# Designing an antibody Fv against elongation factor 1-beta

The target was elongation factor 1-beta from *Archaeoglobus fulgidus*: MGSVMMKIRVMPSDVDVDLNEVLEKIKNIQMEGVEIRDSAIQPIAFGLKAIVLMAVMPDMEGIGDRYIEEIGKIEGVESVEIEDMELL

The starting Fv, numbered sequentially along each chain, was: VH: QVQLVQSGAEVKKPGSSVKVSCKASGGTSRYYAISWVRQAPGQGLEYLGYIVPVRGTTNYNEKFKGRVTITADKSTSTAYMELSSLRSEDTAVYYCARDDLLSGSIPKYFNVWGQGTMVTVSS VL: DVVMTQSPLSLPVTLGQPASISCRSSQSLEDRFGYNLLNWFQQRPGQSPRRLIYKVSTRDSGVPDRFSGSGSGTDFTLKISRVEAEDVGVYYCMQLSPEPYTFGQGTKLEIK

Folding the sequences together gives this model.
């Protein structure tokens, strides 16, 4: 029984999106076994910021894709990208 | 695809100003940066600054602070760079470049450069 | 300002042979999540610059896979696995964190 850590980058749909509000909505996603280990709002370039997450979940088929899909439904999210994955 | 077309070559005297335009054609993204970069003859690239038109925010290389002004007119999809108090060492090709800031939609995330504008400063 | 130092400044290469260009920053470009904002540009003779690689290792659309980027922190490398005649030009690295953004001084690649 293994776990996966995913590094996820969440890009806003507009430079005026309140990323703190988006992050709170991400934290409120109810998915069994998914835990956010770390998160930050970070500058990317040209004054644009994004959310970066380190999330741990069971190494189970489809759970990561489901989590990414749930994040993508949040208002103000333009894209959700898995930057890295690591078996724990 | 997005194309950037710059205004034509300029010959200027020391102490004057130059304003170079950069017009975008194509592209529908509203979240992009326009950067200005120059290249003196036989030299490397030197970053001047950028504007993000949707917010009107600018950032300038401190080396040029006080002499460079970057503006944008969203209605004409045109950015401008004005350099004042010109000196002979400002002789260079001036480029604009566009970076798409948000990706995952159409148009795709990209980086594109204008053709360059030669500015010659001579007495 | 962050100083970007490229090496070598002149790089003569035999056609079909590999090429390697180094770029070193005066301070770490790496953030707390391991991201490095480092791009590579190519400028062919008489042309505007063209981005080849962004975020250290991601190739732009249409860039041949013989180009690859690597590195982190203060040390970055652009590699061309097999140099072709069309690769002649000057290569620049550029950092995008922090502002003001800065370029390396350029590496002129020539066929010998």
């Amino acid at each position: 029984m293994g776990s996966v850590m995913m590094k996820i980058r969440v890009m806003p749909s507009d430079v005026d999106v309140d990323l703190n509000e988006v992050l709170e909505k991400i934290k409120n996603i109810q998915m069994e076994g998914v835990e956010i280990r770390d998160s930050a709002i970070q500058p990317i370039a040209f004054g644009l910021k994004a959310i970066v997450l380190m999330a741990v979940m069971p190494d189970m088929e489809g759970i990561g894709d489901r989590y990414i899909e749930e994040i993508g439904k949040i208002e103000g999210v333009e894209s959700v990208e898995i930057e890295d994955m690591e078996l724990l | 695809q997005v194309q950037l077309v710059q205004s034509g070559a300029e010959v200027k005297k020391p102490g004057s100003s130059v304003k170079v335009s950069c017009k975008a054609s194509g592209g529908t993204s509203r979240y992009y940066a326009i950067s200005w970069v120059r290249q003196a003859p036989g030299q490397g690239l030197e970053y001047l600054g950028y504007i993000v038109p949707v917010r009107g925010t600018t950032n300038y290389n401190e080396k040029f602070k006080g002499r460079v002004t970057i503006t944008a007119d969203k209605s004409t999809s045109t950015a401008y760079m004005e350099l004042s108090s010109l000196r002979s060492e400002d002789t260079a090709v001036y480029y604009c470049a566009r970076d798409d800031l948000l990706s995952g939609s159409i148009p795709k995330y990209f980086n594109v450069w204008g053709q360059g504008t030669m500015v010659t400063v001579s007495s | 300002d962050v100083v970007m130092t490229q090496s070598p400044l002149s790089l003569p290469v035999t056609l079909g042979q590999p090429a390697s260009i180094s770029c070193r920053s005066s301070q770490s470009l790496e953030d707390r999540f391991g991201y490095n904002l480092l791009n590579w540009f190519q400028q062919r003779p008489g042309q505007s610059p063209r981005r080849l690689i962004y975020k250290v290792s991601t190739r732009d659309s249409g860039v041949p896979d013989r180009f690859s980027g690597s590195g982190s922190g203060t040390d970055f490398t652009l590699k061309i696995s097999r140099v072709e005649a069309e690769d002649v030009g000057v290569y620049y690295c550029m950092q995008l964190s922090p502002e003001p953004y800065t370029f390396g001084q350029g590496t002129k690649l020539e066929i010998k």

All structures and binding effects described here were predicted by computation, not measured in a laboratory.

## Mutant 1

The starting design, the first reference, received three heavy-chain mutations: R to N at position 30, Y to N at 31 and L to M at 101. Heavy R30 had formed a salt bridge with target D14, heavy Y31 had touched target D14 and V15, and heavy L101 target F46.

Relative to the reference, the mutations made the predicted interaction weaker. Heavy N31 hydrogen-bonded to the target S13 backbone and heavy M101 also reached target L48, probably too little to offset the lost salt bridge and aromatic packing.

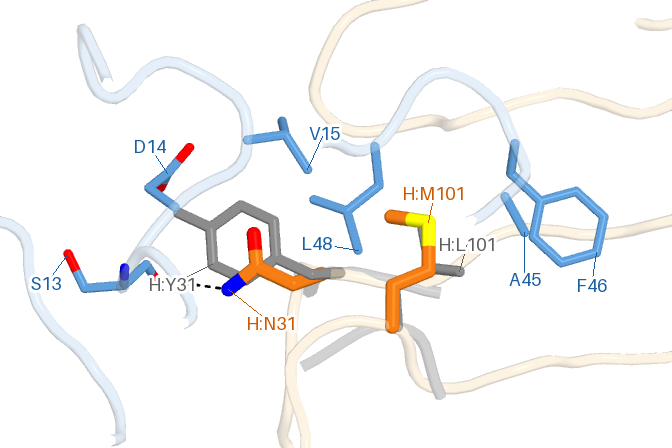
Heavy L to M at 101 and Y to N at 31 near target S13, D14 and F46, with old side chains gray, new ones orange and target residues blue. Only one of the repeated predictions is pictured each time, with dashes for its possible hydrogen bonds; the text follows the consensus of the predictions, so the two can differ.

## Mutant 2

The mutations were heavy V to N at position 54, R to K at 55 and F to R at 110, plus light R to K at 32. Heavy V54 had grazed target V15, heavy R55 had engaged target V15 and D16, and light R32 had paired with target D38. Heavy F110 had no steady contact.

Following these mutations, the target was predicted to be bound better, and this mutant became the reference. Light K32 kept its salt bridge, heavy K55 lost the one to target D16, and heavy N54 and R110 had no steady partners. The contacts did not explain the gain.

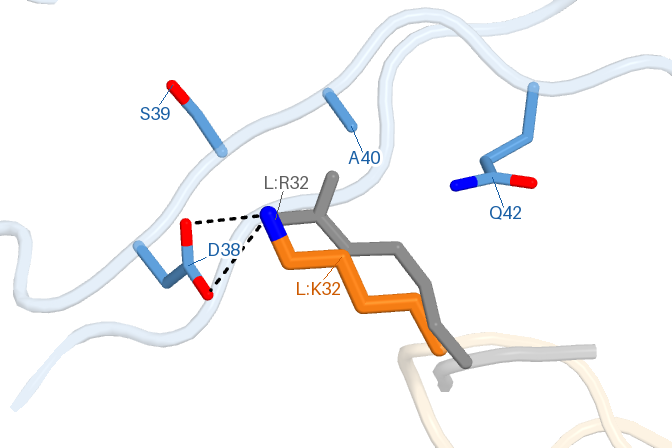
Light R to K at 32 beside target D38 and S39.

## Mutant 3

Heavy Y to N at position 31 accompanied light D to E at 31 and N to T at 36. Heavy Y31 had rested against target V15 and L48 and bonded to the F46 backbone. Of the light pair, only D31 had brushed the target, at Q42.

The combination was predicted to be unfavorable for binding. The antibody shifted, with heavy N31 bonding to the backbone of target P12 and V15 and heavy L101 leaving target F46. A looser hold around F46 was a plausible cost.

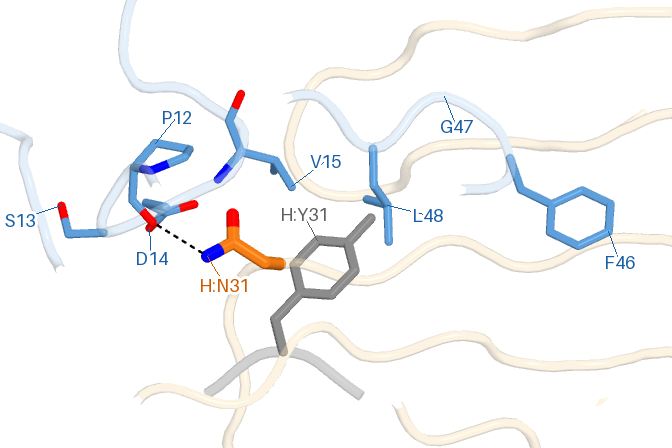
Heavy Y to N at 31 among target P12, V15, F46 and L48.

## Mutant 4

Heavy T to F at position 28 and L to K at 102 joined light K to R at 32. Heavy T28 had lacked a steady partner, heavy L102 had lain against target M11 and L48, and light K32 had paired with target D38.

Built from the reference, this mutant was the weaker predicted binder. Light R32 added a bond to the target S39 backbone, but heavy F28 found no partner and heavy K102 only grazed target E78. Lysine probably suited the leucine's nonpolar site poorly.

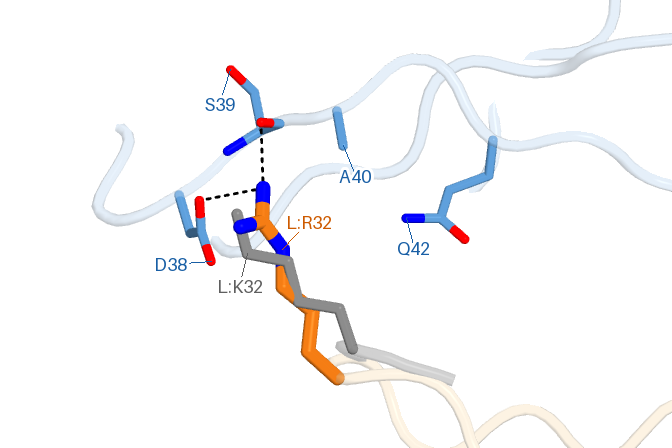
Light K to R at 32 beside target D38 and S39.

## Mutant 5

The light chain received K to I at position 32, Y to F at 35 and Y to P at 101. Light K32 had paired with target D38, light Y35 had touched target V52 and E83, and light Y101 had held target F46 by packing and a bond to its backbone.

Predicted binding strength seemed lower than for the reference. Light F35 kept its packing and added target K7, but light I32 could form no salt bridge and light P101 released F46. Either loss could have been responsible.

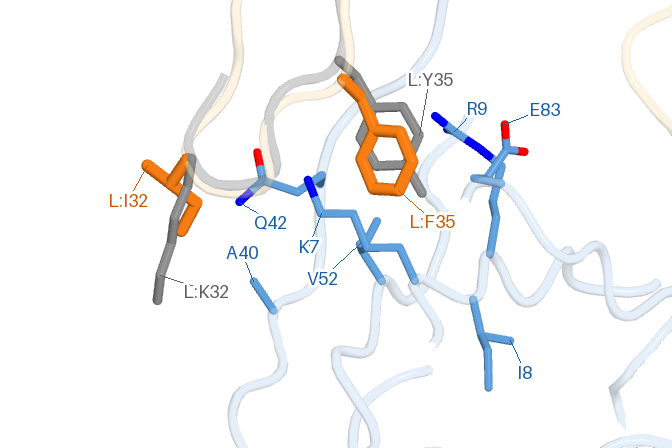
Light Y to F at 35 and K to I at 32 near target K7, A40 and V52.

## Mutant 6

This mutant combined heavy L to R at position 102 and Y to H at 109 with light K to P at 32. The old residues had contacted target M11 and L48, E81, and D38, respectively.

According to the prediction, it bound far worse than the reference. No reliable pose emerged, so new contacts could not be assigned. Disturbing three attachment points together may have been too much.

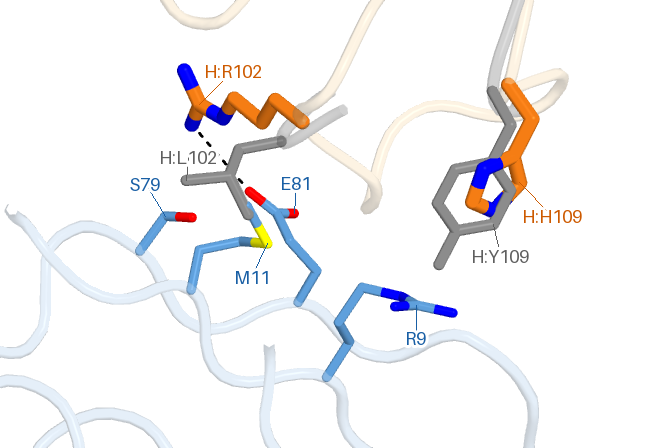
Heavy L to R at 102 and Y to H at 109, overlaid near target M11 and E81.

## Mutant 7

Heavy K to R at position 55 and R to F at 110, with light K to R at 32, restored three starting residues. Heavy K55 had touched target V15 and light K32 target D38, while heavy R110 had no steady partner.

Relative to the reference, the modelled interaction was neither stronger nor weaker, and the reference stayed. Heavy R55 regained target D16, and light R32 bonded to the target S39 backbone. Only heavy N54 distinguished this mutant from the start, which suggested that it underlay the gain in mutant 2, despite making no steady contact.

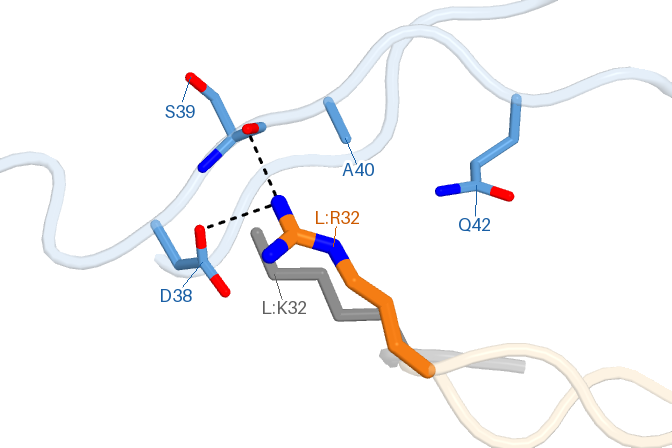
Light K to R at 32 with target D38, S39 and A40.

## Mutant 8

Heavy R to K at position 30, Y to F at 50 and S to H at 103 came with light Y to N at 35. Heavy R30 had paired with target E78, which heavy S103 grazed. Heavy Y50 had touched target F46 and bonded to the G47 backbone, and light Y35 had touched target V52 and E83.

Following these mutations, the target was expected to be bound far worse. The antibody could not be placed confidently. Phenylalanine lacks tyrosine's hydrogen-bonding hydroxyl, one possible cost, but no mutation could be singled out.

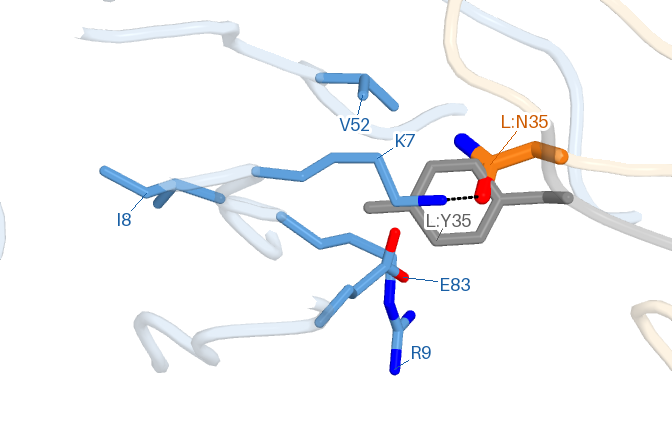
Light Y to N at 35 near target K7, V52 and E83.

## Mutant 9

Heavy Y to R at position 31 joined light D to M at 31 and Y to H at 101. Both tyrosines had bonded to the target F46 backbone, and light D31 had brushed target Q42.

The set was predicted to be neutral for binding and was not kept. In a shifted pose, heavy R31 lay along target P12 to V15, light M31 met target Q42 and P43, and light H101 retained only packing against F46. New contacts apparently balanced lost ones.

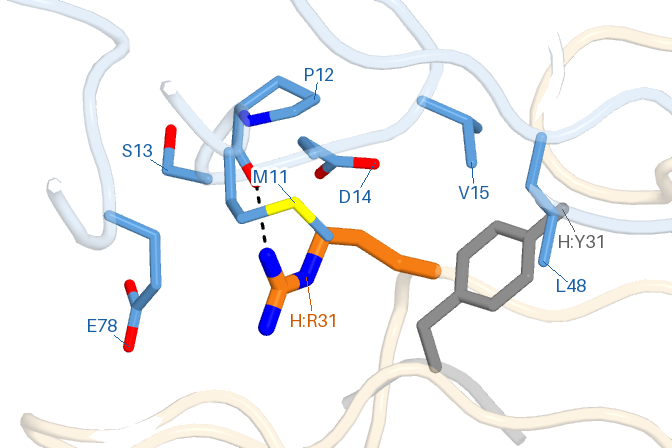
Heavy Y to R at 31 near target P12, D14, V15 and E78.

## Mutant 10

The mutations were heavy L to F at position 102 and K to H at 108, plus light K to E at 55. Heavy L102 had touched target M11 and L48, and heavy K108 had paired with target E81. Light K55 had paired with target E83, close to the positive target R9.

Derived from the reference, this mutant was computed to be the weaker binder. The pose moved, and heavy F102 and H108 made no steady contacts. Light E55 paired with R9 but approached E83, probably exchanging one repulsion for another.

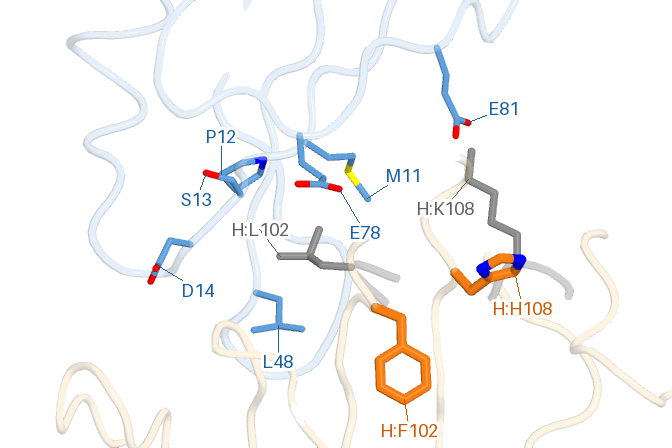
Heavy L to F at 102 and K to H at 108 near target M11, L48 and E81.

## Mutant 11

The light chain received D to M at position 31, Y to S at 35 and T to N at 58. Light D31 had grazed target Q42, light Y35 had rested on target V52 and E83, and light T58 had no steady contact.

Computed binding strength seemed higher than for the reference, which this mutant replaced. Light M31 packed against target P43, light S35 skimmed target K7 and Q42, and light N58 remained unengaged. Heavy K55 gained salt bridges to target D14 and D16, and light K32 a backbone bond to Q42. The benefit may have been partly indirect.

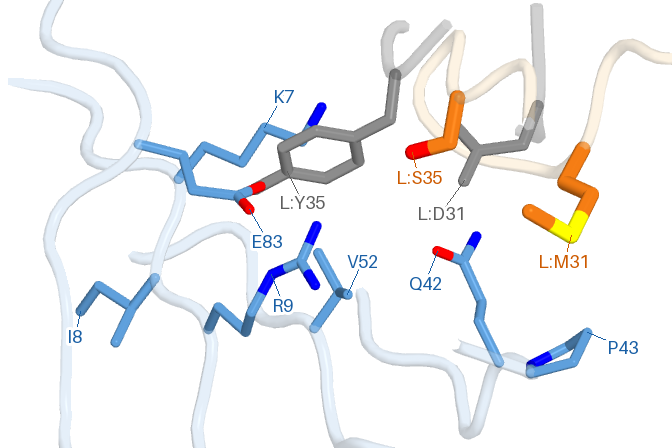
Light Y to S at 35 and D to M at 31 near target K7, Q42 and P43.

## Mutant 12

Heavy L to R at position 102 and K to S at 108 accompanied light E to L at 30 and Y to H at 101. Heavy L102 had contacted target L48, heavy K108 target E81, and light Y101 target F46. Light E30 had no steady partner.

According to the prediction, the mutant bound much worse than the reference. Heavy R102 merely brushed target E78, heavy S108 lost the salt bridge, and light H101 lost the bond to the F46 backbone. New packing by heavy P107 against target I44 and A45 apparently could not compensate.

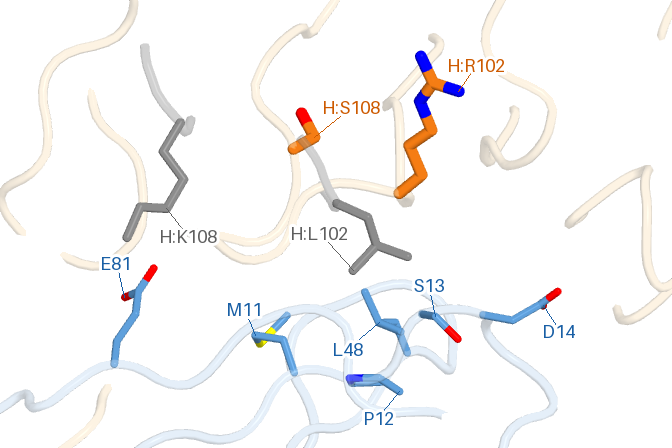
Heavy L to R at 102 and K to S at 108 near target L48 and E81.

## Mutant 13

Heavy Y to N at position 31 and D to E at 100 joined light N to D at 36 and Y to P at 101. Both tyrosines had bonded to the target F46 backbone, whereas the other two residues lacked steady contacts.

Relative to the reference, the mutations made the predicted interaction far weaker. Heavy N31 turned to target P12, D14 and V15, heavy E100 grazed target L48, and light P101 still touched F46. Both backbone bonds vanished, but mutant 9 had tolerated that, so further losses, such as the heavy Y50 bond to target G47, probably contributed.

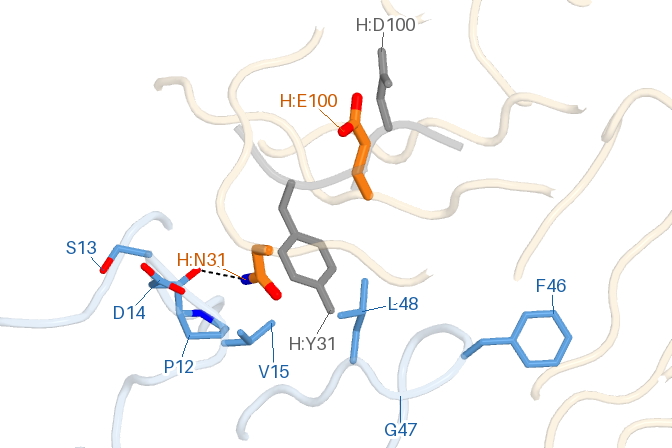
Heavy Y to N at 31 and D to E at 100 near target P12, F46 and L48.

## Mutant 14

Heavy Y to M at position 50 came with light M to T at 31 and F to N at 33. Heavy Y50 had held target F46 and G47, and light M31 target P43. Light F33 had covered target D38 to A40, V52 and M54.

Following these mutations, the target was predicted to be bound far worse. No dependable pose was found. Polar replacements on largely nonpolar surfaces, together with the lost heavy tyrosine, offered a possible explanation.

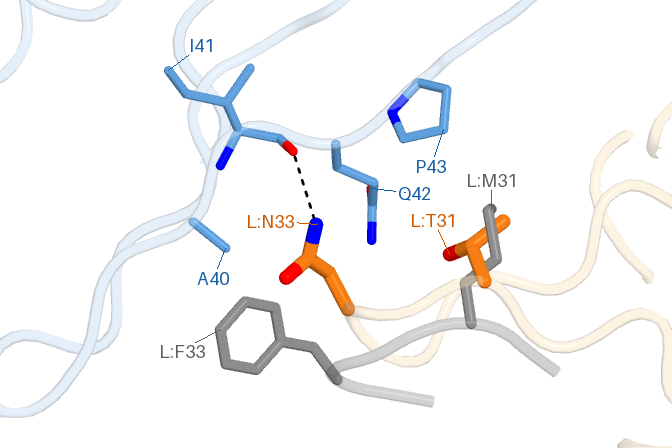
Light F to N at 33 and M to T at 31, overlaid near target A40, Q42 and P43.

## Mutant 15

Heavy S to I at position 35 joined light F to Q at 33 and Y to F at 101. Heavy S35 had grazed target F46, light Y101 had bonded to its backbone, and light F33 had covered the patch around target V52 and M54.

The combination was predicted to be strongly unfavorable for binding. With the pose uncertain, crowding near F46, the missing hydroxyl and a polar residue on the patch all remained candidate causes.

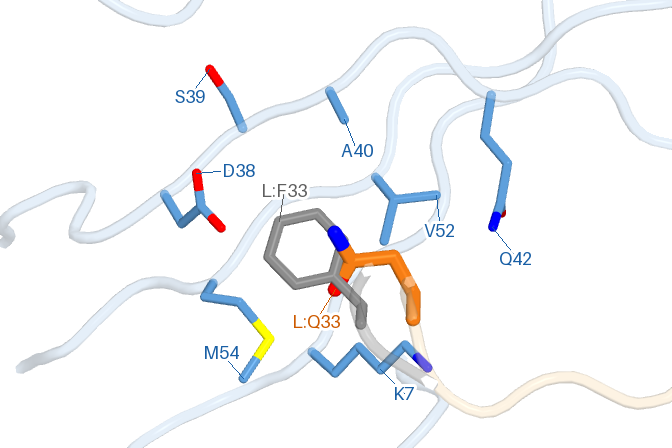
Light F to Q at 33 near target A40, V52 and M54.

## Mutant 16

Heavy D to M at position 99 joined light F to V at 33 and K to W at 55. Heavy D99 had touched target F46, light F33 had covered the same patch, and light K55 had sat near target R9 and E83.

Built from the reference, this mutant was the stronger predicted binder and took its place. Heavy M99 lay against F46, and light W55 against target R9 and I44. Light V33 kept most of the patch, adding target L53 and a backbone bond to target Q42. Removing a charge beside F46 and a repulsion beside R9 plausibly helped, though neither was tested alone.

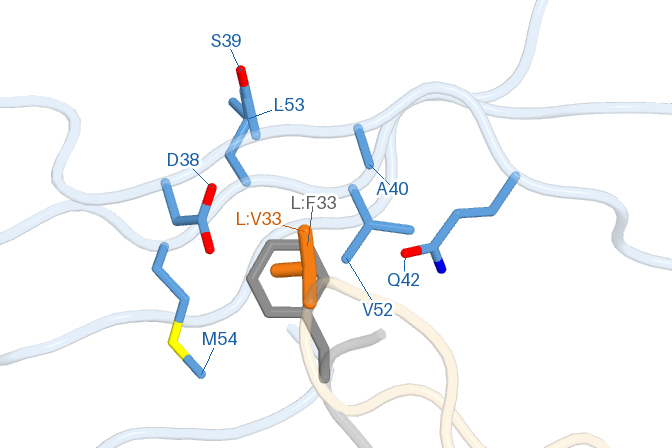
Light F to V at 33 among target A40, V52, L53 and M54.

## Mutant 17

Heavy M to F at position 99 accompanied light M to Y at 31 and Y to I at 101. Heavy M99 and light Y101 had contacted target F46, and light M31 target Q42 and P43.

Modelled binding strength seemed lower than for the reference. Light Y31 extended to target A40 and I41, and heavy F99 and light I101 both touched F46. Losing the light Y101 hydrogen bond, and that between heavy S103 and target E78, may have outweighed the extra packing.

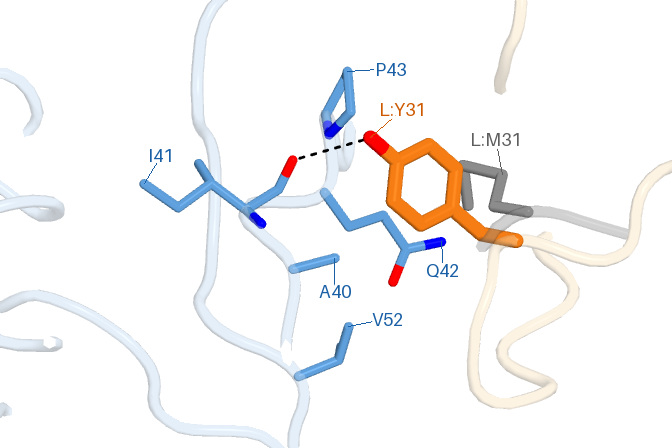
Light M to Y at 31 alongside target A40 to P43.

## Mutant 18

Heavy L to K at position 102 came with light M to D at 31 and W to K at 55. The old residues had packed against target D14 and L48, Q42 and P43, and R9 and I44, respectively.

According to the prediction, the mutant bound far worse than the reference. The antibody moved, and heavy K102, light D31 and light K55 paired with target E78, R9 and E81, respectively. These salt bridges apparently could not replace the packing, perhaps because charged groups are costly to remove from water.

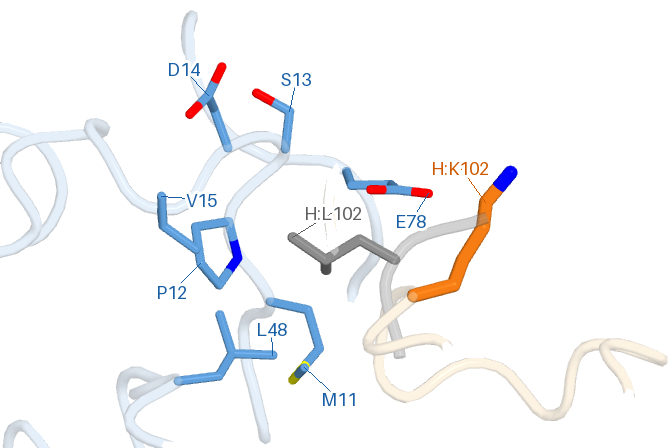
Heavy L to K at 102 near target D14, L48 and E78.

## Mutant 19

Heavy R to H at position 30, V to I at 52 and Y to E at 109 joined light K to N at 32. Heavy R30 had engaged target S13 and E78, heavy V52 had grazed target F46, and heavy Y109 had held target M11 and E81. Light K32 had contacted target D38, A40 and Q42.

Relative to the reference, the mutations made the computed interaction much weaker. Heavy H30 and I52 made only glancing contacts, while heavy E109 and light N32 disengaged. Losing partners for three acidic target residues was the likely reason.

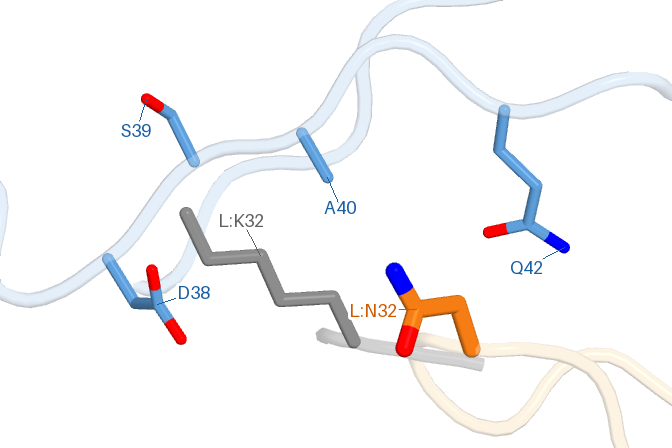
Light K to N at 32 near target D38, A40 and Q42.

## What the predictions favored

Mutant 16 was the best design, predicted to bind far better than the start, with moderate confidence in its interface. It carried the mutations of mutants 2, 11 and 16: heavy N54, K55, M99 and R110, and light M31, K32, V33, S35, W55 and N58.

Its sequence was: VH: QVQLVQSGAEVKKPGSSVKVSCKASGGTSRYYAISWVRQAPGQGLEYLGYIVPNKGTTNYNEKFKGRVTITADKSTSTAYMELSSLRSEDTAVYYCARMDLLSGSIPKYRNVWGQGTMVTVSS VL: DVVMTQSPLSLPVTLGQPASISCRSSQSLEMKVGSNLLNWFQQRPGQSPRRLIYWVSNRDSGVPDRFSGSGSGTDFTLKISRVEAEDVGVYYCMQLSPEPYTFGQGTKLEIK

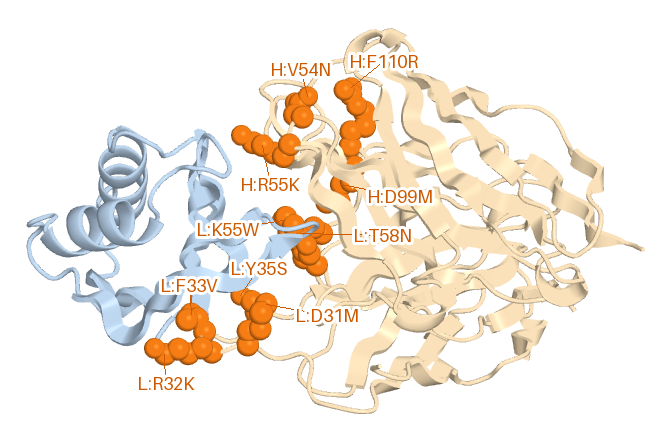
The final complex, with the target pale blue, the antibody pale orange and side chains differing from the start as orange spheres.

Because mutations came in groups, preferences at individual positions remained inferences. The predictions favored a nonpolar enclosure for target F46 and L48, built from heavy A33, Y50, M99, L101 and L102, with heavy Y31 and light Y101 bonding to the F46 backbone. Along the target's strands, they favored hydrophobic side chains: M at light 31, V or F at light 33, and W at light 55.

Charge appeared useful opposite acidic target residues: heavy R30 for E78, heavy K108 (assisted by heavy Y109) for E81, and K or R at light 32 for D38. The changes to avoid were charged or aromatic replacements for heavy L102, N at heavy 31, polar residues at light 33, P at light 101, and new salt bridges made at the expense of nonpolar packing.